Scientist: The target is endoribonuclease L-PSP, with this sequence: MRPINTKLAPEAIGTYSQAIQCGDTVYLSGQIPLDPVTMQLCSEDIKLQITQVLENLSAVCEAAGGSLAHIAKLNVYLTDLQHFPLINEAMSRYFAAPYPARAAIGVSALPRGAQVEMDGIMVLPSK

The starting binder is: DRRVMLTKGNVLVTLVVDDDGNILKQRIIPLDDSPEAKELYVKLFELLKDVTHIDEAIRRVRSL

Predicted structure:
């Protein structure tokens, strides 16, 4: 297993890696909308939070040698499912067809008072 | 390198900068499809297209 690490996404503080690569498969840790410089939530605004999460995931995917286009499965966690249409809007700006497989669920709380978190699995082309 | 994020209204500017503050990569991202976001995107694109250093980028975004 190879850990993935980049300063362009929030530093992993604790007992986890930003991502782990096993062969062609990369397991992405959940991202909340932390600014990678300040390590604070970027905003209380849900649109900016969603965008920050996608930017953080993009940085980790690039560090793994790919991009968001290599995400095969994306999991979305929201504290308020009424924000789900905003997920679709943001994803239309970050992904092109074919879109990743996806789940979106409501949760009671996320770390640091975040309103959104995403994790996923990316698959890289064979060498 | 580090990623710096600047917000103006409903548009996000992301910059990758080196240790000296030189801009290596720049993206301007509307947060929605509103006319306000589209107008601001065009203004920010023109304002930032020739900027090479983070300090000038911050100054210009704040002045808009």
């Amino acid at each position: 297993m190879r850990p993935i690490n980049t300063k362009l996404a929030p530093e992993a503080i604790g007992t986890y890696s930003q991502a782990i690569q096993c062969g062609d498969t990369v397991y992405l840790s959940g991202q909340i909308p932390l600014d990678p410089v300040t390590m604070q939530l970027c905003s209380e605004d849900i649109k900016l939070q969603i965008t920050q999460v996608l930017e953080n995931l993009s940085a980790v995917c690039e560090a793994a040698g790919g991009s968001l286009a290599h995400i095969a499965k994306l999991n979305v966690y929201l504290t308020d499912l009424q924000h789900f249409p905003l997920i679709n809007e943001a994803m239309s700006r970050y992904f092109a067809a074919p879109y990743p497989a996806r789940a979106a669920i409501g949760v009671s709380a996320l770390p640091r008072g975040a309103q959104v978190e995403m994790d996923g699995i990316m698959v890289l082309p064979s060498k | 390198d580090r990623r710096v994020m600047l917000t103006k209204g409903n548009v996000l500017v992301t910059l990758v900068v080196d240790d000296d503050g030189n801009i290596l990569k720049q993206r301007i991202i509307p947060l929605d499809d509103s006319p306000e976001a589209k107008e601001l995107y065009v203004k920010l694109f023109e304002l930032l297209k020739d900027v090479t250093h983070i300090d000038e980028a911050i100054r210009r975004v704040r002045s808009l």

Colleague: All structures and effects on binding here are computed, not measured.

Scientist: The first step gives the binder glutamate in place of Met5, aspartate in place of Leu31 and tryptophan in place of Asp32. What happens?

Colleague: Met5 rests against target Gln52 and Glu55. Leu31 covers target Leu48 and Thr51, its backbone hydrogen-bonding to target Arg93, and Asp32 forms a salt bridge with target Lys47. The variant ranks far worse and cannot be placed reliably. Losing both nonpolar packing and a charge pair could explain it, though no single substitution can be blamed.

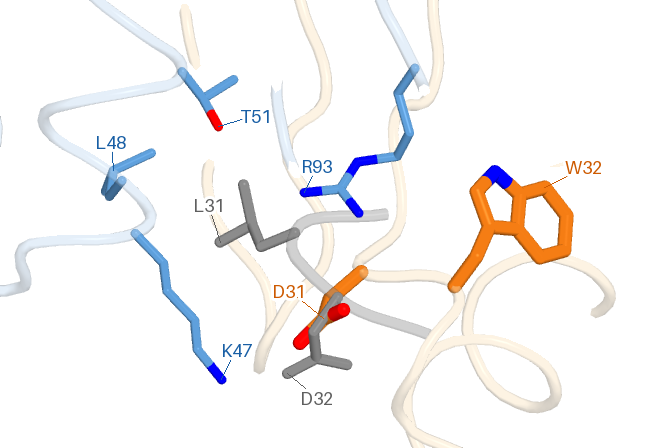
Tryptophan in place of Asp32 and aspartate in place of Leu31, overlaid on the earlier pose, with old side chains gray, new ones orange and target Lys47, Leu48, Thr51 and Arg93 blue. In every panel, a dashed line is a polar contact in that particular model; the description keeps to bonds found in a majority of the models.

Scientist: What about glycine in place of binder Asp33?

Colleague: Asp33 pairs with the positive charge of target Arg93. The modelled interface deteriorates, and the pose becomes uncertain. Glycine offers nothing to replace the salt bridge and may loosen the loop. The starting design remains our reference, the best so far, on which each step builds.

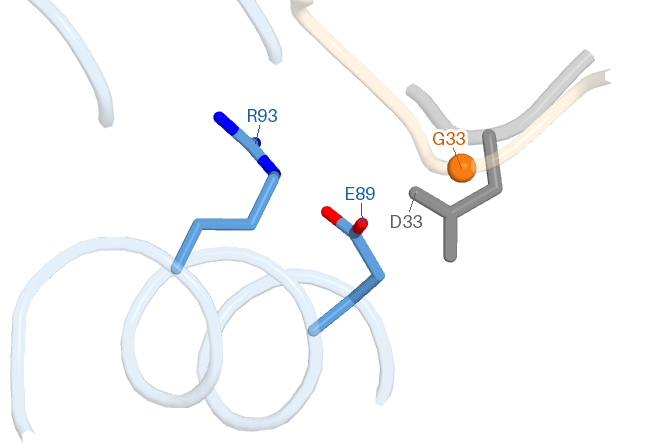
Glycine in place of Asp33, beside target Glu89 and Arg93.

Scientist: Suppose the binder has isoleucine in place of Arg2, leucine in place of Arg3 and methionine in place of Asp33.

Colleague: On the first strand, Arg2 grazes target Leu8, while Arg3 lies against it and hydrogen-bonds to its backbone. Arg3 and Asp33 form salt bridges with target Glu55 and Arg93, respectively. This step is predicted to impair binding severely. No dependable pose emerges, perhaps because nonpolar side chains cannot supply those polar links.

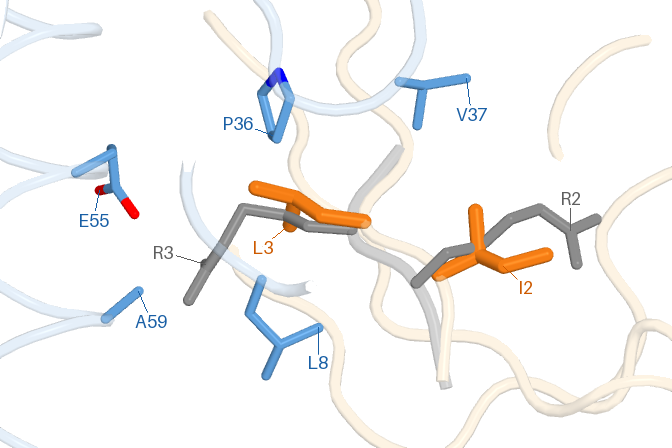
Leucine in place of Arg3 and isoleucine in place of Arg2, overlaid on the earlier pose near target Leu8, Val37 and Glu55.

Scientist: And methionine in place of binder Leu12?

Colleague: Leu12, on the second strand, touches target Leu48. The modelled interface improves, making this the reference. Methionine keeps that contact and adds target Thr51, probably because its longer, flexible chain reaches further. Binder Arg2 and Arg3 also gain contacts with target Val37 and Pro36, respectively.

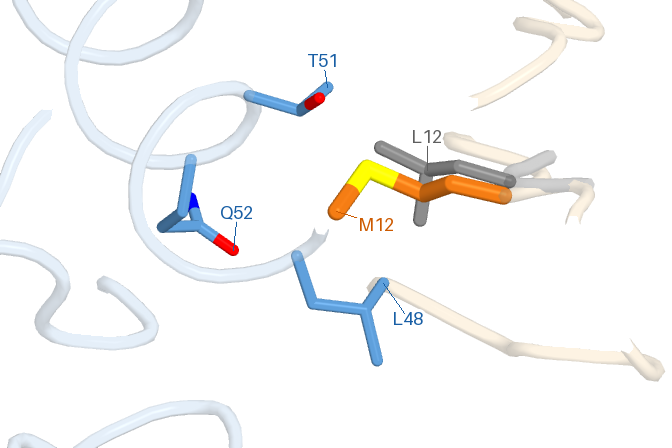
Methionine in place of Leu12, with target Leu48, Thr51 and Gln52.

Scientist: Next, the binder takes threonine in place of Val4, tyrosine in place of Met5 and phenylalanine in place of Leu31.

Colleague: Val4 skims target Val37, Met5 now meets target Cys42, and Leu31 still contacts target Leu48, Thr51 and Arg93. The design ranks far worse than the reference. Its placement is unresolved, so crowding by the aromatic rings is only a possibility.

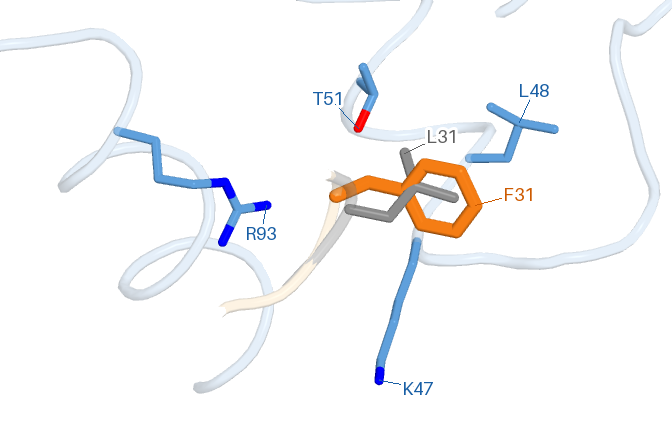
Phenylalanine in place of Leu31, near target Lys47, Leu48, Thr51 and Arg93.

Scientist: How does the binder fare with lysine in place of Arg2, serine in place of Met5 and arginine in place of Ile58?

Colleague: Arg2 touches target Val37 and Met5 target Cys42, while Ile58, in the second helix, has no steady target contact. The combination ranks better and becomes the reference. Lys2 stays on target Val37, Ser5 brushes target Gln52, and binder Arg3 loses its salt bridge with target Glu55. These contacts do not explain the gain.

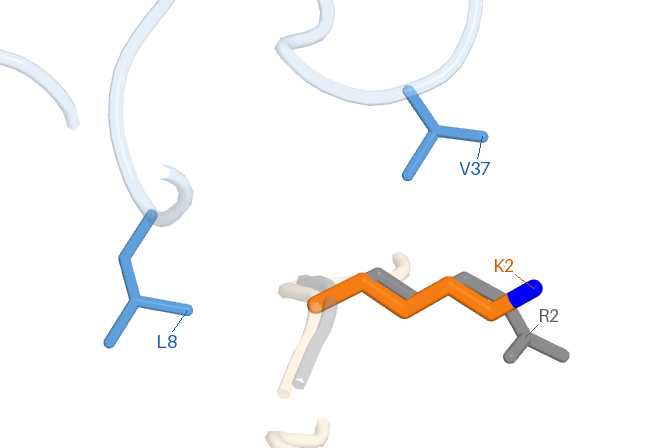
Lysine in place of Arg2, beside target Leu8 and Val37.

Scientist: Now give the binder tyrosine in place of Asp1, histidine in place of Lys25 and glutamine in place of Asp32.

Colleague: Asp1 only just reaches target Lys7 and Leu8. Lys25 forms a salt bridge with target Glu62, as Asp32 does with target Lys47. The modelled interface deteriorates sharply, leaving no trustworthy pose. Replacing both charged partners with largely neutral side chains is a plausible cause.

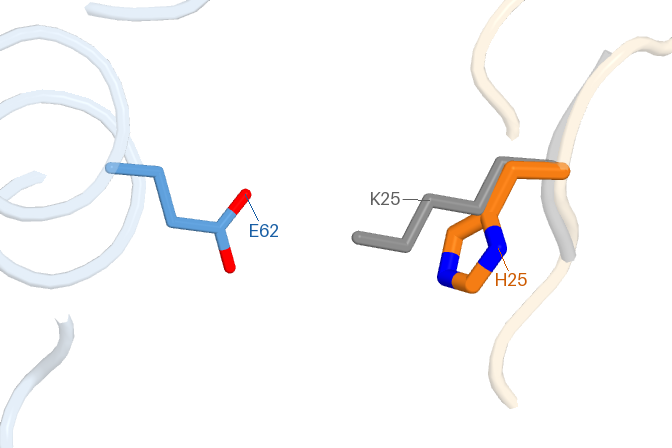
Histidine in place of Lys25, overlaid on the earlier pose beside target Glu62.

Scientist: What does valine in place of binder Thr7 do?

Colleague: Thr7, on the first strand, leans on target Leu48. The ranking is essentially unchanged, so the reference keeps threonine. Valine has a similar shape and makes the same contact, suggesting that the hydroxyl matters little.

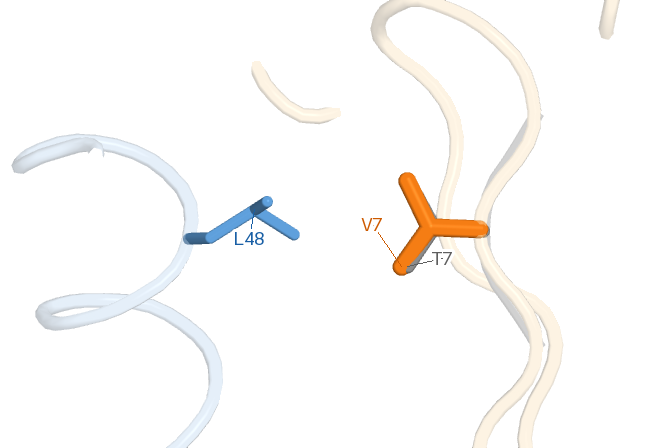
Valine in place of Thr7, against target Leu48.

Scientist: Consider the binder with serine in place of Thr14, leucine in place of Asp33 and glutamate in place of Tyr41.

Colleague: Thr14 grazes target Glu55, Asp33 pairs with target Arg93, and Tyr41, in the first helix, has no lasting target contact. This step is predicted to improve binding, and all three substitutions enter the reference. Ser14 and Glu41 add no contacts, but Leu33 lies against target Glu89 and Arg93, its backbone hydrogen-bonding to that glutamate. Packing along the carbon stems of those charged residues may outweigh the lost salt bridge, although leucine's effect is not isolated.

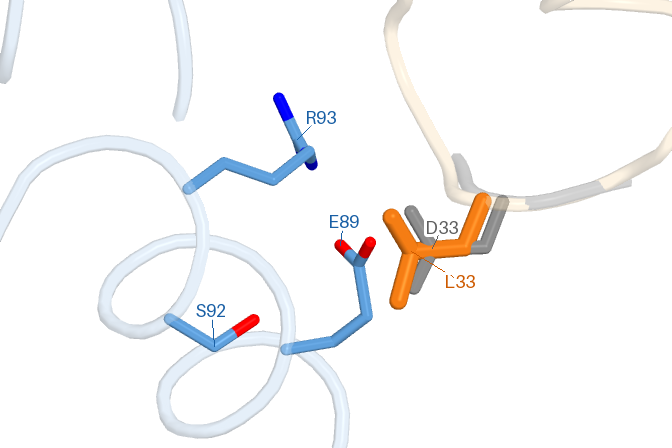
Leucine in place of Asp33, with target Glu89, Ser92 and Arg93.

Scientist: And isoleucine in place of binder Val4?

Colleague: Val4 makes only glancing contact with target Val37. The variant ranks about level with the reference and is not kept. Isoleucine touches just as lightly, so its extra carbon seems to add little.

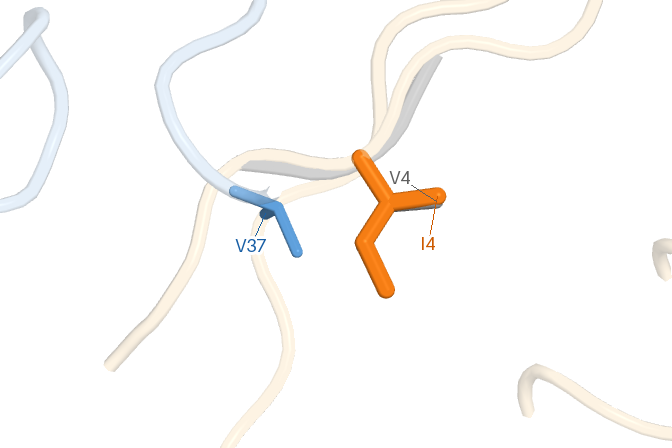
Isoleucine in place of Val4, near target Val37.

Scientist: What about valine in place of binder Thr7 in the current reference?

Colleague: Thr7 still sits against target Leu48. Predicted binding again hardly moves, and threonine stays. Valine preserves the contact, which supports shape mattering more than polarity here.

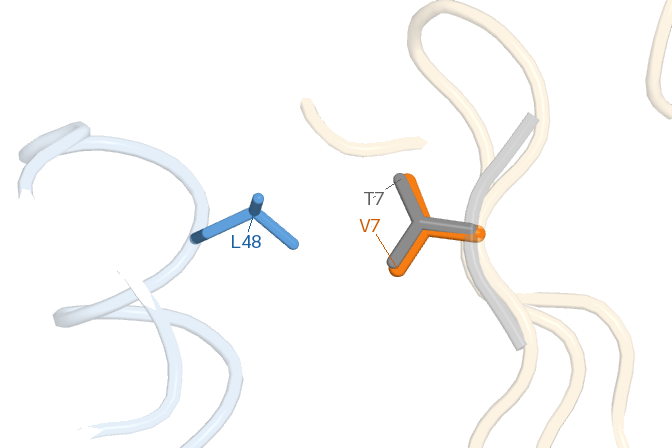
Valine in place of Thr7, beside target Leu48.

Scientist: Then the binder gets arginine in place of Lys2, valine in place of Thr7 and alanine in place of Pro30.

Colleague: Lys2 touches target Val37, Thr7 touches target Leu48, and the backbone of Pro30 hydrogen-bonds to target Arg93. This design ranks worse. Those contacts all survive, so they do not account for it. Since valine alone is neutral, suspicion falls on the other substitutions; proline may help hold the third strand's end in shape.

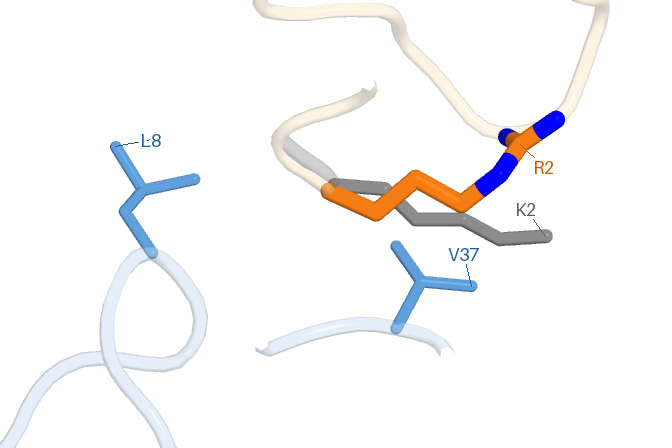
Arginine in place of Lys2, with target Leu8 and Val37.

Scientist: What if the binder carries asparagine in place of Arg3, methionine in place of Lys25 and tyrosine in place of Leu33?

Colleague: Arg3 lies against target Leu8, Pro36 and Glu55 and hydrogen-bonds to the target's Asn56 and Leu8 backbone. Lys25 no longer has a steady partner, and Leu33 covers target Glu89 and Arg93. The modelled interface deteriorates greatly, with no clear placement. Asparagine is probably too short to span arginine's contacts, though the other substitutions may contribute.

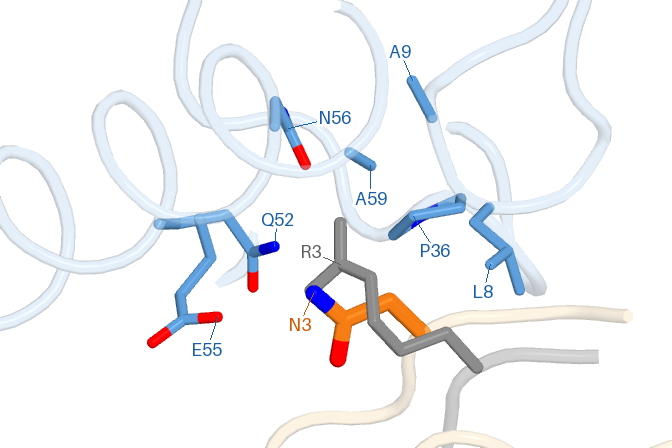
Asparagine in place of Arg3, near target Leu8, Pro36, Glu55 and Asn56.

Scientist: How about the binder with glycine in place of Val4, phenylalanine in place of Thr7 and lysine in place of Ile29?

Colleague: Val4 brushes target Val37, Thr7 meets target Leu48, and Ile29, on the third strand, rests on target Glu55. Together, the substitutions are predicted to impair binding badly, and the pose is uncertain. Glycine may weaken the strand, phenylalanine may be too bulky, and lysine may pack less well than isoleucine.

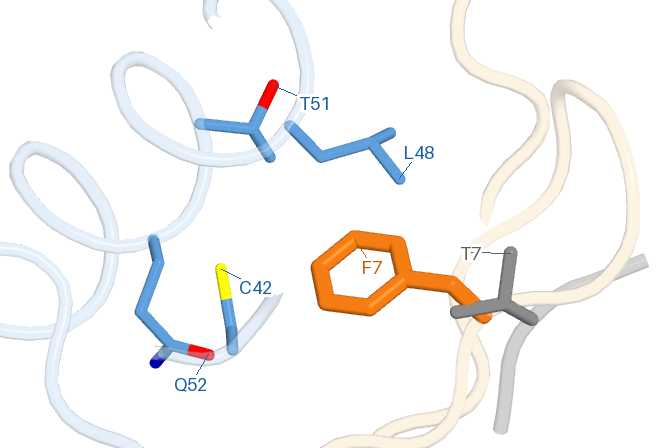
Phenylalanine in place of Thr7, with target Cys42, Leu48, Thr51 and Gln52.

Scientist: Take valine in place of binder Thr7, valine in place of Ile29 and phenylalanine in place of Leu33.

Colleague: Thr7 contacts target Leu48, Ile29 target Glu55, and Leu33 target Glu89 and Arg93. The result ranks worse. Val7 keeps its partner, Val29 shifts to target Tyr94, and binder Met12 picks up target Glu55. Phe33 retains the packing but lacks the backbone hydrogen bond to target Glu89. That loss or the shorter side chain at binder position 29 could be responsible.

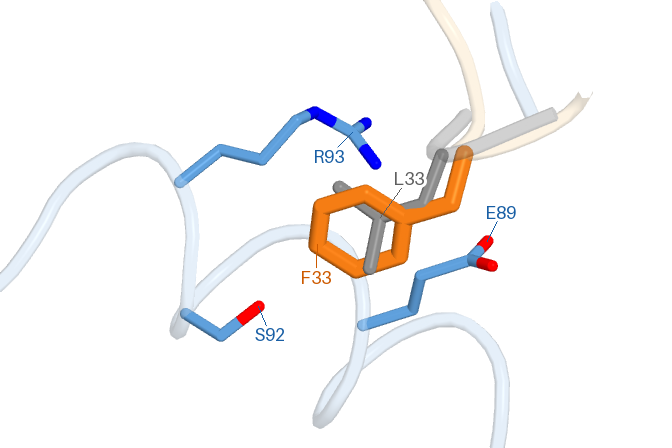
Phenylalanine in place of Leu33, beside target Glu89, Ser92 and Arg93.

Scientist: And a binder with glutamine in place of Asp1, tyrosine in place of Lys2 and valine in place of Ile29?

Colleague: Asp1 skims target Lys7 and Leu8, Lys2 rests on target Val37, and Ile29 on target Glu55. Here the modelled interface deteriorates. Gln1 and Tyr2 keep the same partners, while Val29 again trades target Glu55 for Tyr94. The recurrence casts suspicion on valine without isolating it.

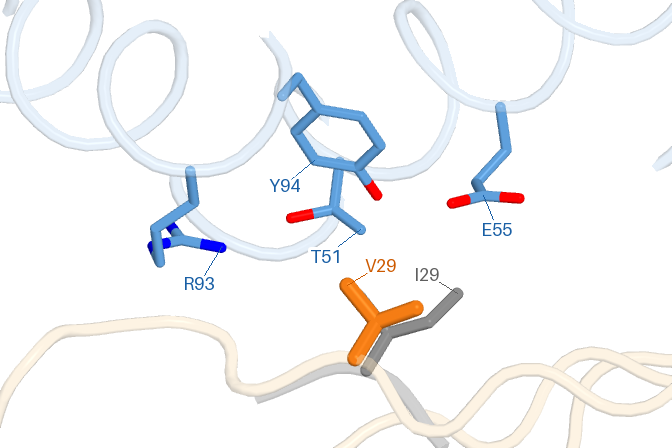
Valine in place of Ile29, with target Thr51, Glu55, Arg93 and Tyr94.

Scientist: What follows from arginine in place of binder Lys2, valine in place of Ile29 and alanine in place of Pro30?

Colleague: The old residues contact target Val37, Glu55 and Arg93, respectively. The variant ranks far worse. Arg2 and Ala30 preserve their contacts, Val29 moves to target Tyr94, and binder Met12 gains target Glu55. The earlier step with Arg2 and Ala30 keeps Ile29 and suffers less, suggesting that isoleucine's extra carbon matters.

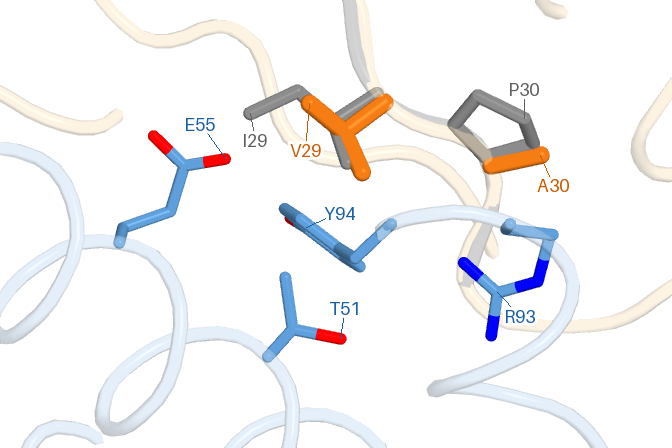
Valine in place of Ile29 and alanine in place of Pro30, near target Thr51, Glu55, Arg93 and Tyr94.

Scientist: Now the binder has glutamine in place of Asp1, isoleucine in place of Val4 and glutamine in place of Leu64.

Colleague: Asp1 lightly touches target Lys7 and Leu8, Val4 grazes target Val37, and Leu64 has no stable target contact. The modelled interface holds about steady, and the reference stands. The replacements engage the target no more closely, as might be expected at peripheral positions.

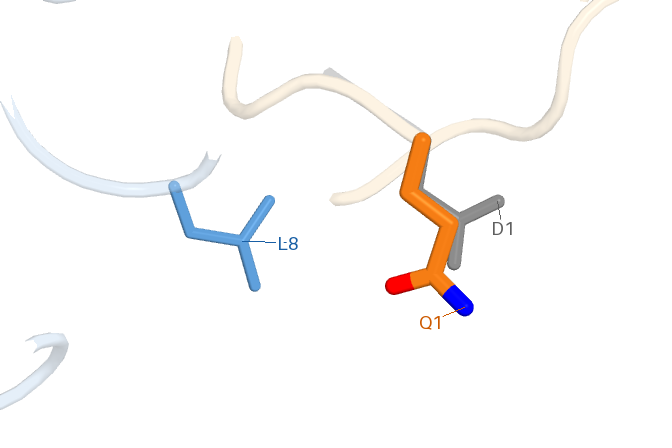
Glutamine in place of Asp1, near target Leu8.

Scientist: What about lysine in place of binder Asp1, arginine in place of Leu31 and methionine in place of Leu33?

Colleague: Asp1 brushes target Lys7 and Leu8. Leu31 covers target Leu48 and Thr51 and hydrogen-bonds to target Arg93, while Leu33 engages target Glu89 and Arg93. This step is predicted to impair binding greatly. The binder adopts a different pose, with Lys1 grazing target Asp35 and Met33 on target Ala69 and His70. Arg31 hydrogen-bonds to the target backbone at Ser92, Arg93, Phe95 and Ala96, and lies along target Tyr94 through Ala96. A charge may be unwelcome beside target Leu48, and the new bonds apparently do not compensate.

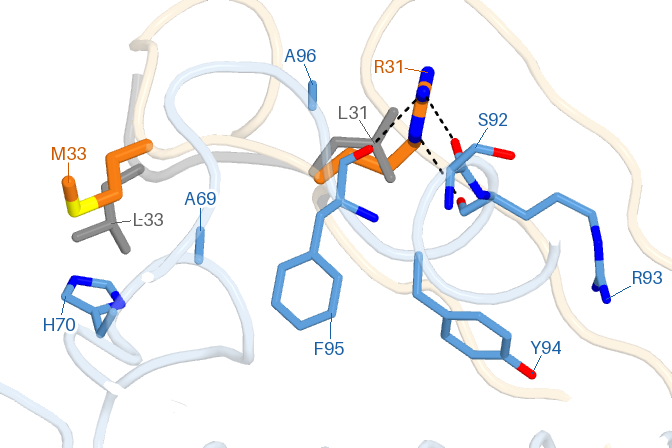
Arginine in place of Leu31 and methionine in place of Leu33, with the old binder overlaid on the new pose near target Ala69, His70 and Ser92 through Ala96.

Scientist: Which design is best overall?

Colleague: The standing reference, which carries Lys2, Ser5, Met12, Ser14, Leu33, Glu41 and Arg58. It ranks far better than the start, and its interface is predicted with confidence: DKRVSLTKGNVMVSLVVDDDGNILKQRIIPLDLSPEAKELEVKLFELLKDVTHIDEARRRVRSL

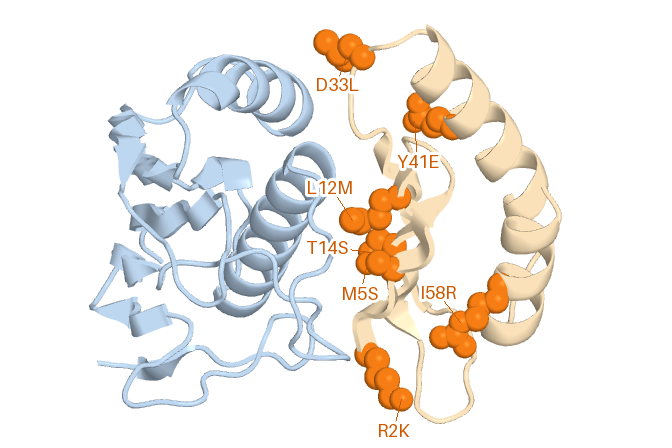
The whole final complex, with the target pale blue, the binder pale orange and side chains that differ from the start as orange spheres.

Scientist: So what does this target want from a binder?

Colleague: The predictions favor nonpolar cover for target Leu48 and Thr51, from binder Leu31, Met12 and a small branched residue, threonine or valine, at position 7. Met12 is the only gain traced to a single substitution. They also favor binder Ile29 against target Glu55 and Leu33 along target Glu89 and Arg93, with the backbones of binder Pro30 and Leu31 hydrogen-bonding to that arginine.

Around that packing, the favored model keeps binder Arg3 reaching target Leu8, Pro36, Glu55 and Asn56, with binder Lys2 on target Val37 and Val16 on target Leu8. Salt bridges join binder Asp32 to target Lys47 and binder Arg27 to target Glu55, though no step varies Val16 or Arg27.

The predictions disfavor glycine at binder position 33. With less certainty, since the substitutions come in groups, they also argue against charged or aromatic residues at 31, aromatics or methionine at 33, valine or lysine at 29, bulk at 7, and giving up Arg3, Pro30 or Asp32.